# Point mutations in a three-helix minibinder against an HTH hxlR-type domain protein

The site studied here poses a mixed chemical problem. It is rich in acidic side chains, which favor positively charged partners, but it also holds greasy and aromatic residues, along with stretches of exposed backbone. A binder must therefore answer negative charge while still covering nonpolar surface. Charged groups also give up water when they are buried, so a salt bridge is not guaranteed to pay for itself.

The target is an HTH hxlR-type domain-containing protein from Alphaproteobacteria. The binder is a 77-residue helical minibinder. Every structure and every verdict on binding below was computed; nothing was measured.

Target sequence: MGSEKGYGQYCPLAMASEMLGNKWTLLVIRELLDGSTSFNDIARGLPLASRSLLARRLRDLEENGLVKHRAGTRGKFGDYRLTEAGKALSSVVRAMAIWGQEWIGEEPSLKDIDVRFLMWDMRRNVKPASFLPDPFTVQFIFSDAPEGLTDHWLVFENNDVDLCYVDPGREIDVFVETDLRTMTRVWMGWRDLDDAVRDGSLDITGRDGIVKRSRDWLGLSGLSGISKRPLENRVGKAGST

Starting design: GLKEIEKKLEEIKKIFEKFVDSMNYKELVELKYEIRKQIRKTYRGREKSPEEYEEYEKIIEEYNEMLREIYKKIREQ

On the target, the acidic residues at the site are Asp167 and Glu171 in loops, Glu177 and Asp203 in strands, and Asp208 in a helix. Ile141 and Phe175, in strands, and Ile172, in a loop, supply nonpolar surface. The starting binder met this site mostly with helix 2, which carried a row of lysine and arginine residues, while helix 3 added contacts around the Asp167 to Glu171 loop. Each mutant below carried one mutation and was compared with the best design so far, initially the starting design.

## 1. Mutant p.Arg75Glu

This mutation reversed the charge at position 75, near the end of binder helix 3. Arg75 made no steady contact with the target.

The predicted effect of p.Arg75Glu on binding was neutral. Glu75 made no steady contact either, so the charge reversal probably occurred too far from the site to matter. The starting design remained the best.

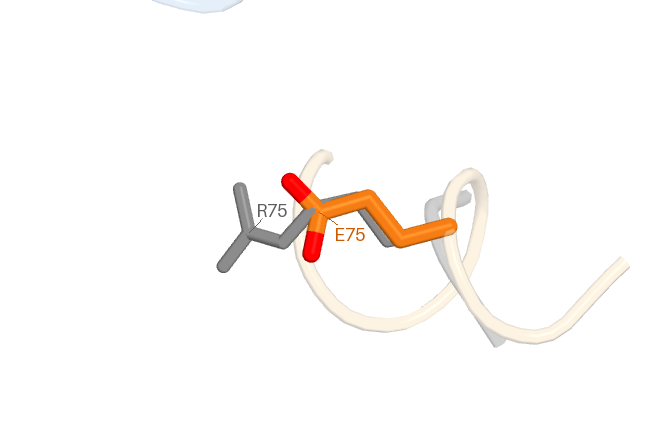
Close-up of p.Arg75Glu, with the old side chain in gray and the new one in orange; target residues would be blue, but none is close enough to be drawn. In every panel, a dashed line is a polar contact in that particular model; only those that persist from model to model count as bonds in the text.

## 2. Mutant p.Ile15Glu

Position 15 lies in binder helix 1. The mutation replaced a nonpolar side chain with an acidic one, and Ile15 had no steady target contact.

Scoring p.Ile15Glu suggested unchanged binding to the target. Glu15 also stayed clear of the site, which likely explains the result. The starting design was kept.

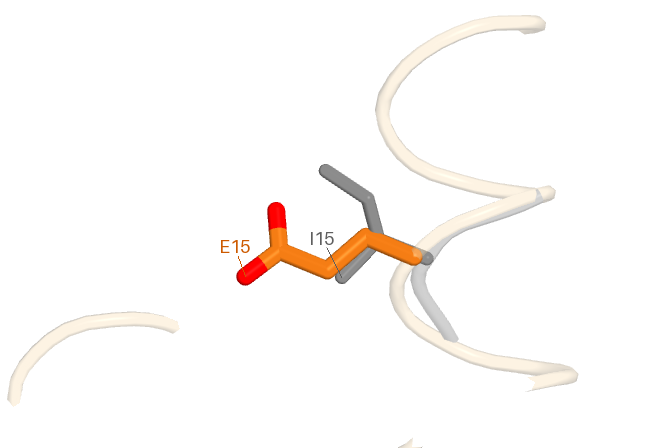
Close-up of p.Ile15Glu; no target residue is close enough to be drawn.

## 3. Mutant p.Lys13Leu

Also in helix 1, this mutation exchanged a positive charge for a nonpolar side chain. Lys13 did not steadily touch the target.

Our model suggested that p.Lys13Leu does not affect recognition of the target. Leu13 made no steady contact. Elsewhere, binder Tyr71 gained a hydrogen bond to target Asp167 and packed against it, but these additions brought no predicted gain. The starting design still stood.

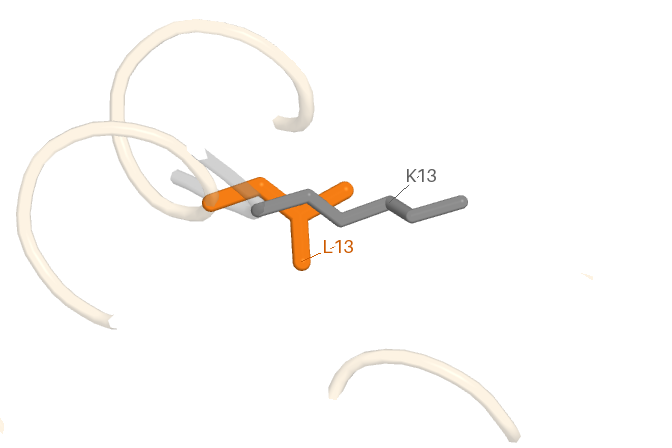
Close-up of p.Lys13Leu; no target residue is close enough to be drawn.

## 4. Mutant p.Tyr43Phe

Tyr43 sits in binder helix 2, where it packed against target Thr205 and Gly206. The mutation removed only its hydroxyl group and kept the aromatic ring.

The predicted effect of p.Tyr43Phe on binding was detrimental. Phe43 kept both contacts and added packing on Phe175, while binder Glu47 and Tyr71 gained hydrogen bonds to Thr205 and Asp167. The contacts therefore do not explain the loss. Since the hydroxyl is the only group removed, its polarity may be useful here. The mutation was not carried forward.

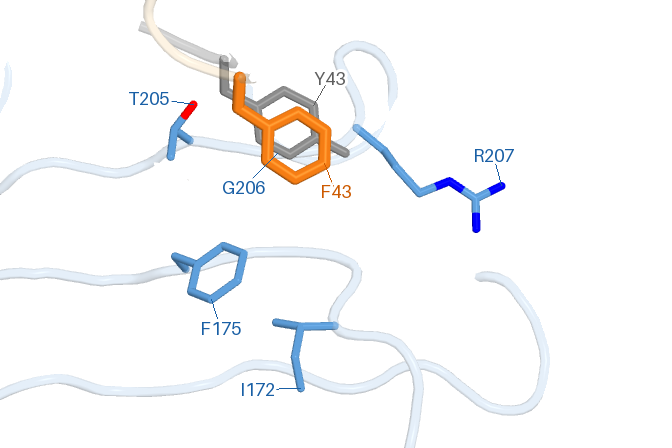
Close-up of p.Tyr43Phe with target residues Ile172, Phe175, Thr205, Gly206 and Arg207.

## 5. Mutant p.Glu47Arg

Glu47, in helix 2, lay close to target Asp208, placing two negative charges near each other. The mutation reversed the binder's charge.

Scoring p.Glu47Arg suggested better binding to the target. Arg47 formed a salt bridge with Asp203, and its side chain hydrogen-bonded to the backbone of Ile204. Binder Arg40 also gained packing on Glu177. The likely reason is that a repulsive charge gave way to an attractive one in an acidic part of the site. This mutant became the best design so far, and later mutants were built on it.

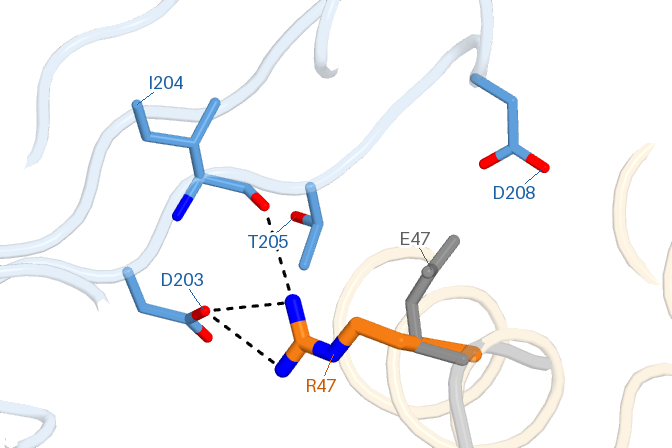
Close-up of p.Glu47Arg with target residues Asp203, Ile204, Thr205 and Asp208.

## 6. Mutant p.Arg40Leu

In the best design so far, Arg40 of helix 2 packed on target Ile141, Phe175 and Glu177 and formed a salt bridge with Glu177. Leucine offered a nonpolar side chain without the charge.

Our model suggested that p.Arg40Leu strongly hinders recognition of the target. Leu40 still packed on Phe175 and Glu177, but the salt bridge and the contact with Ile141 were gone. Binder Asn64 also lost its hydrogen bond to Glu171. A plausible reason is that Glu177 was left without its charged partner at this position, a loss that nonpolar packing could not offset. Arg40 was retained.

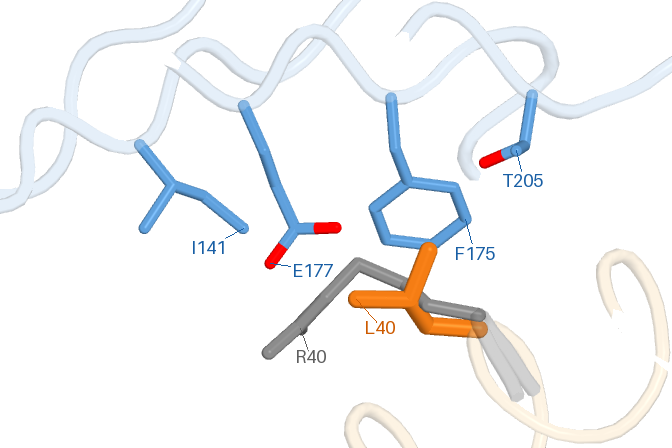
Close-up of p.Arg40Leu with target residues Ile141, Phe175, Glu177 and Thr205.

## 7. Mutant p.Arg46Gln

Arg46, in helix 2, formed a salt bridge with target Asp208, and its side chain hydrogen-bonded to the backbone of Gly206. Glutamine is polar but uncharged.

The predicted effect of p.Arg46Gln on binding was neutral. Gln46 had no steady contact with the target, so both interactions disappeared without a predicted cost. They may have been worth little, perhaps because burying charge carries its own price. The best design so far kept Arg46.

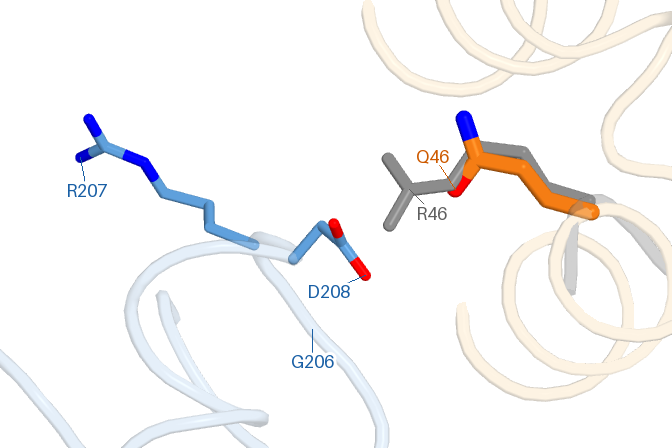
Close-up of p.Arg46Gln with target residues Gly206, Arg207 and Asp208.

## 8. Mutant p.Gln77Leu

Gln77 is the last residue of the binder, in a loop, and had no steady target contact. The mutation made this end more nonpolar.

Scoring p.Gln77Leu suggested unchanged binding to the target. Leu77 made no steady contact, consistent with a position outside the interface. The best design so far was unchanged.

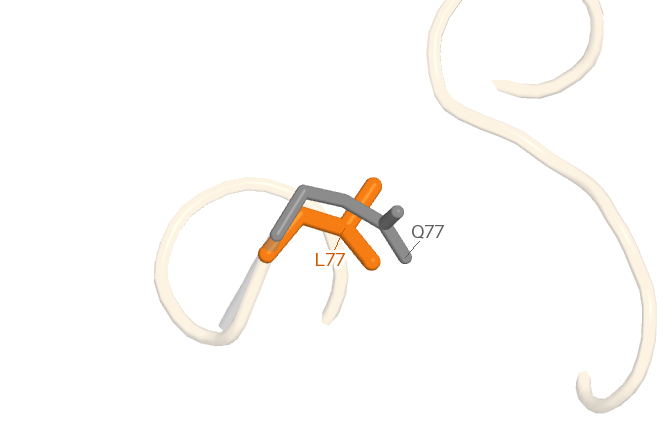
Close-up of p.Gln77Leu; no target residue is close enough to be drawn.

## 9. Mutant p.Arg47Lys

This mutation returned to position 47, where Arg47 bridged to target Asp203 and hydrogen-bonded to the backbone of Ile204. Lysine preserved the positive charge in a differently shaped group.

Our model suggested that p.Arg47Lys hinders recognition of the target. Lys47 kept the same two kinds of contact, so the contacts alone do not account for the decline. One possible reason is that arginine has more hydrogen-bonding groups with which to serve two partners at once. Arg47 was retained.

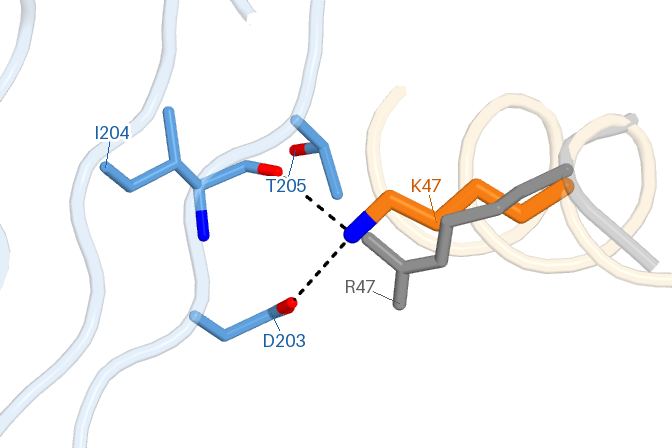
Close-up of p.Arg47Lys with target residues Asp203, Ile204 and Thr205.

## 10. Mutant p.Arg36Ala

Arg36, in helix 2, formed a salt bridge with target Asp167, hydrogen-bonded through its side chain to the backbone of Arg170, and packed on Ile172. Alanine removed nearly all of that side chain.

The predicted effect of p.Arg36Ala on binding was detrimental. Ala36 only grazed Phe175. The small side chain probably could not replace either the charge or the reach of arginine. The mutation was not carried forward.

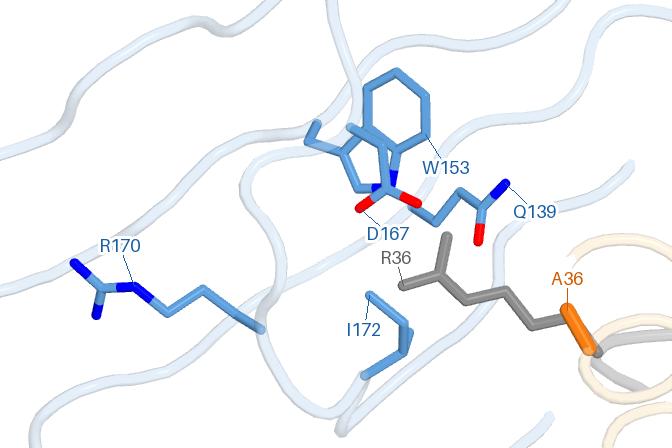
Close-up of p.Arg36Ala with target residues Gln139, Trp153, Asp167, Arg170 and Ile172.

## 11. Mutant p.Arg68Tyr

Arg68, in helix 3, formed a salt bridge with target Glu171. Tyrosine replaced its charge with an aromatic ring.

Scoring p.Arg68Tyr suggested unchanged binding to the target. Tyr68 made no steady contact, so the salt bridge was lost. At the same time, binder Glu61 no longer sat close to Glu171, which removed a like-charge pairing. These two changes may have offset each other. Arg68 stayed in the best design so far.

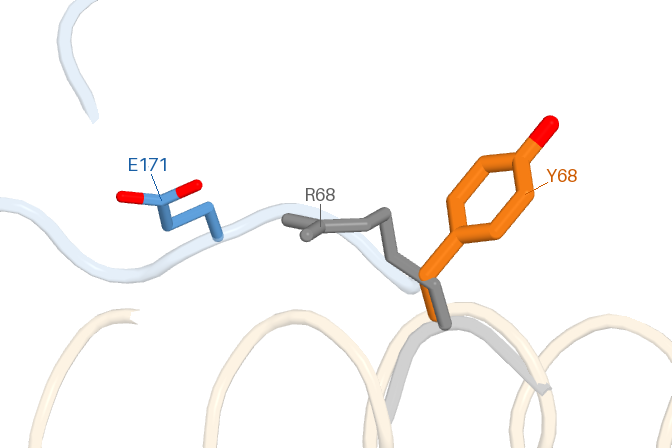
Close-up of p.Arg68Tyr with target residue Glu171.

## 12. Mutant p.Tyr43Thr

At position 43, Tyr43 now packed on target Phe175, Thr205 and Gly206. Threonine kept a hydroxyl group but lost the aromatic ring.

Our model suggested that p.Tyr43Thr strongly hinders recognition of the target. The binder could no longer be placed on the target with confidence, so no contacts can be assigned to Thr43. The likely reason is the loss of a large aromatic surface, which a small side chain cannot supply. Tyr43 was retained.

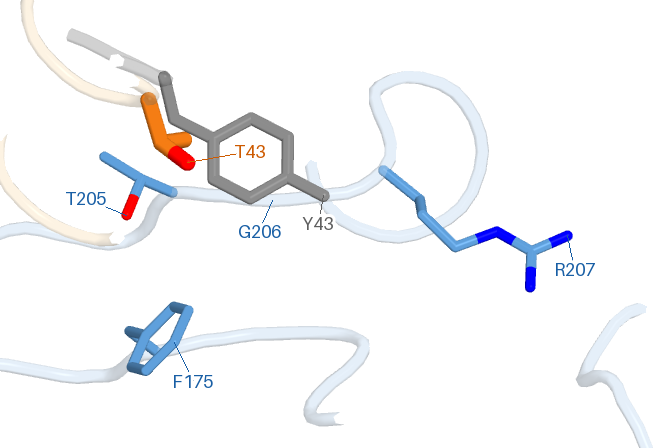
Close-up of p.Tyr43Thr with target residues Phe175, Thr205, Gly206 and Arg207.

## 13. Mutant p.Lys32Tyr

Lys32, near the start of helix 2, packed on target Asp167 and formed a salt bridge with it. Tyrosine could still offer polarity, but no positive charge.

The predicted effect of p.Lys32Tyr on binding was strongly detrimental. Tyr32 packed on Asp167 and hydrogen-bonded to it, and the neighboring binder residue Tyr33 packed there too. Arg40, however, lost its packing on Glu177. The result suggests that a neutral hydrogen bond was a poor substitute for a positive charge beside this aspartate. Lys32 was kept.

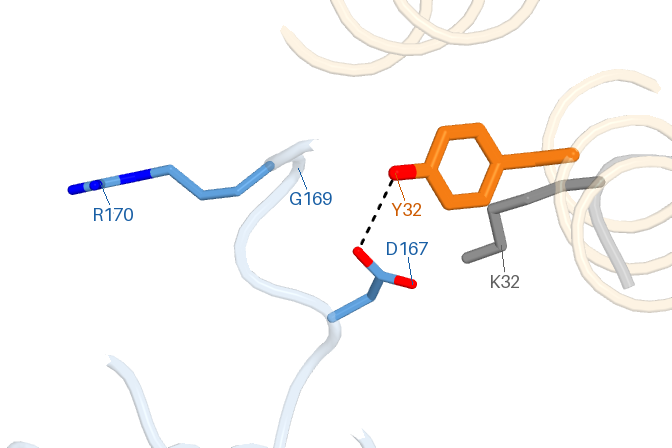
Close-up of p.Lys32Tyr with target residues Asp167, Gly169 and Arg170.

## 14. Mutant p.Ser22Asn

Ser22 lies in helix 1 and had no steady contact with the target. The mutation exchanged one small polar residue for a somewhat larger one.

Scoring p.Ser22Asn suggested unchanged binding to the target. Asn22 made no steady contact, in keeping with a mild change away from the site. The best design so far remained in place.

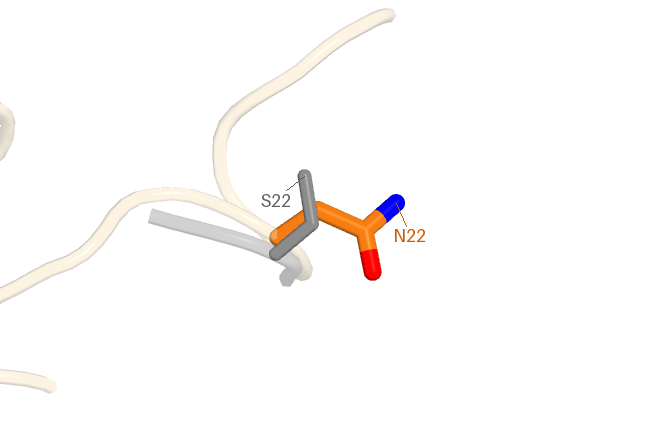
Close-up of p.Ser22Asn; no target residue is close enough to be drawn.

## 15. Mutant p.Tyr53Phe

Tyr53, in helix 3, made only marginal contact with target Asp208 in the best design so far. The mutation removed its hydroxyl group.

Our model suggested that p.Tyr53Phe does not affect recognition of the target. Phe53 touched Asp208 just as lightly. The hydroxyl probably contributed little at such a weak contact. Tyr53 was kept.

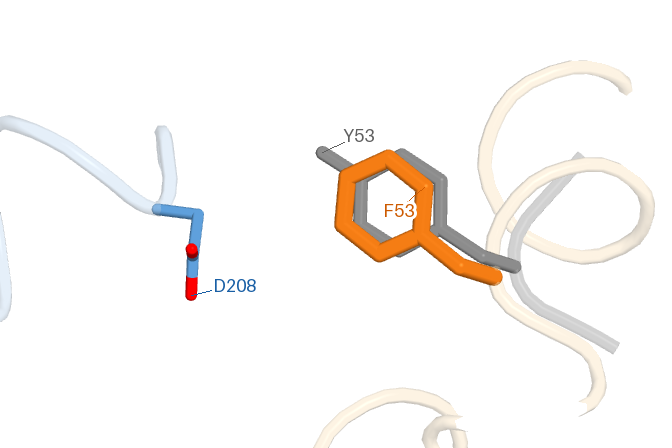
Close-up of p.Tyr53Phe with target residue Asp208.

## 16. Mutant p.Tyr71Phe

Tyr71, in helix 3, packed on target Gly169. As at positions 43 and 53, the mutation removed a hydroxyl group and kept the ring.

The predicted effect of p.Tyr71Phe on binding was favorable. Phe71 packed on both Asp167 and Gly169. The less polar ring may be better suited to packing against this loop, although the added contact is only a partial explanation: Tyr71 also reached Asp167 in two earlier mutants that showed no gain. This mutant became the best design so far, now carrying Arg47 and Phe71.

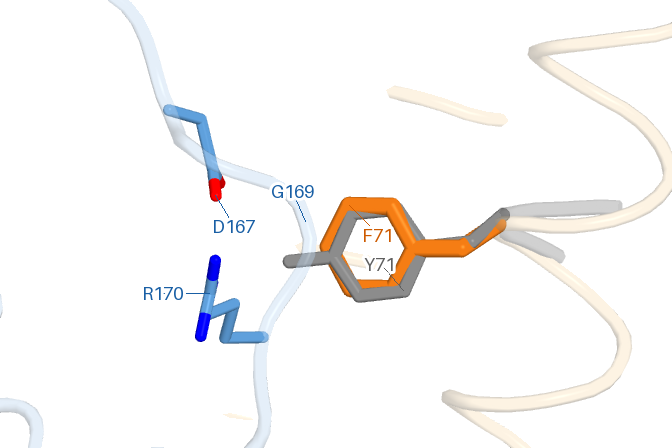
Close-up of p.Tyr71Phe with target residues Asp167, Gly169 and Arg170.

## 17. Mutant p.Arg36Glu

Arg36 still bridged to target Asp167 and hydrogen-bonded through its side chain to the backbone of Arg170, and it now packed on both Ile172 and Phe175. Glutamate reversed its charge.

Scoring p.Arg36Glu suggested much poorer binding to the target. Glu36 lay close to Asp167, and Phe71 lost its packing on that same residue. Repulsion between the two negative charges is the likely reason. Arg36 was retained.

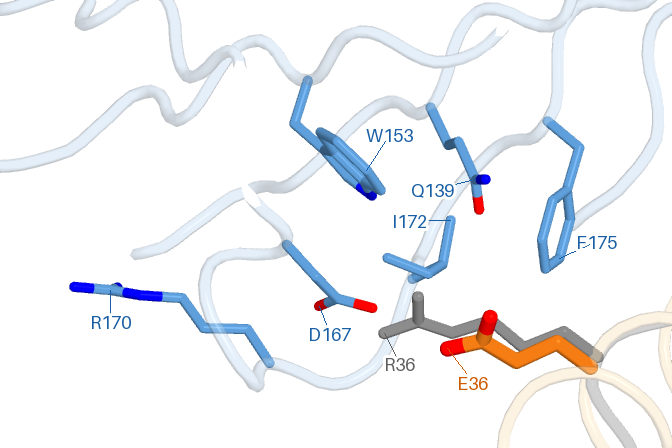
Close-up of p.Arg36Glu with target residues Gln139, Trp153, Asp167, Arg170, Ile172 and Phe175.

## The best design overall

The best design overall was the mutant from trial 16, which combines p.Glu47Arg and p.Tyr71Phe. It was predicted to bind far better than the starting design, and its modelled interface was confident. Each mutation gave a predicted improvement when it was added.

Final design: GLKEIEKKLEEIKKIFEKFVDSMNYKELVELKYEIRKQIRKTYRGRRKSPEEYEEYEKIIEEYNEMLREIFKKIREQ

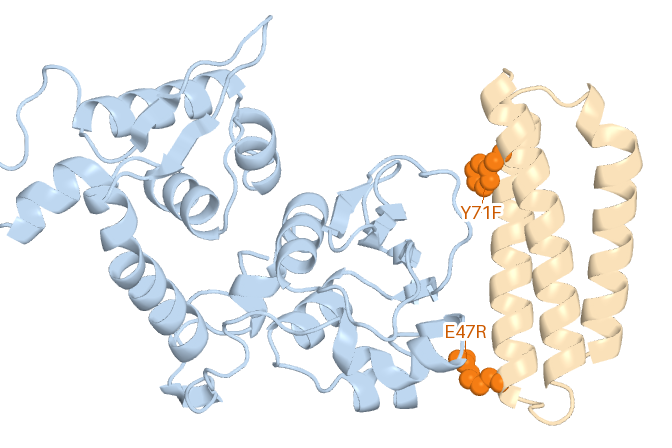
The whole final complex, with the target in pale blue, the binder in pale orange, and the side chains that differ from the start shown as orange spheres.

## What this target wants from a binder

The predictions favor a helix 2 that presents positive charge to the target's acidic residues. Lys32 and Arg36 answer Asp167, Arg40 answers Glu177, and Arg47 answers Asp203. At position 36, losing the side chain was predicted to hurt, and reversing its charge was predicted to hurt badly. At position 47, arginine was favored over both glutamate and lysine, so charge alone does not seem to be enough there.

Aromatic residues matter as well, but their needs differ by position. Position 43 favors tyrosine: phenylalanine was predicted to be worse and threonine far worse. Position 71 favors phenylalanine over tyrosine. A hydroxyl group should therefore be judged by its surroundings, not added or removed by rule.

Not every visible contact deserves protection. Replacing Arg46 or Arg68 erased a salt bridge without a predicted loss, and position 53 accepted either aromatic residue. Arg44, Ile39 and Asn64 also touch the target in the final model, but they were never varied, so their importance remains open.

The predictions advise against placing acidic side chains near Asp167, or giving up the positive charge at positions 32 and 40 for tyrosine or leucine, respectively. Changes at positions 13, 15, 22, 75 and 77, away from the interface, were predicted to make little difference.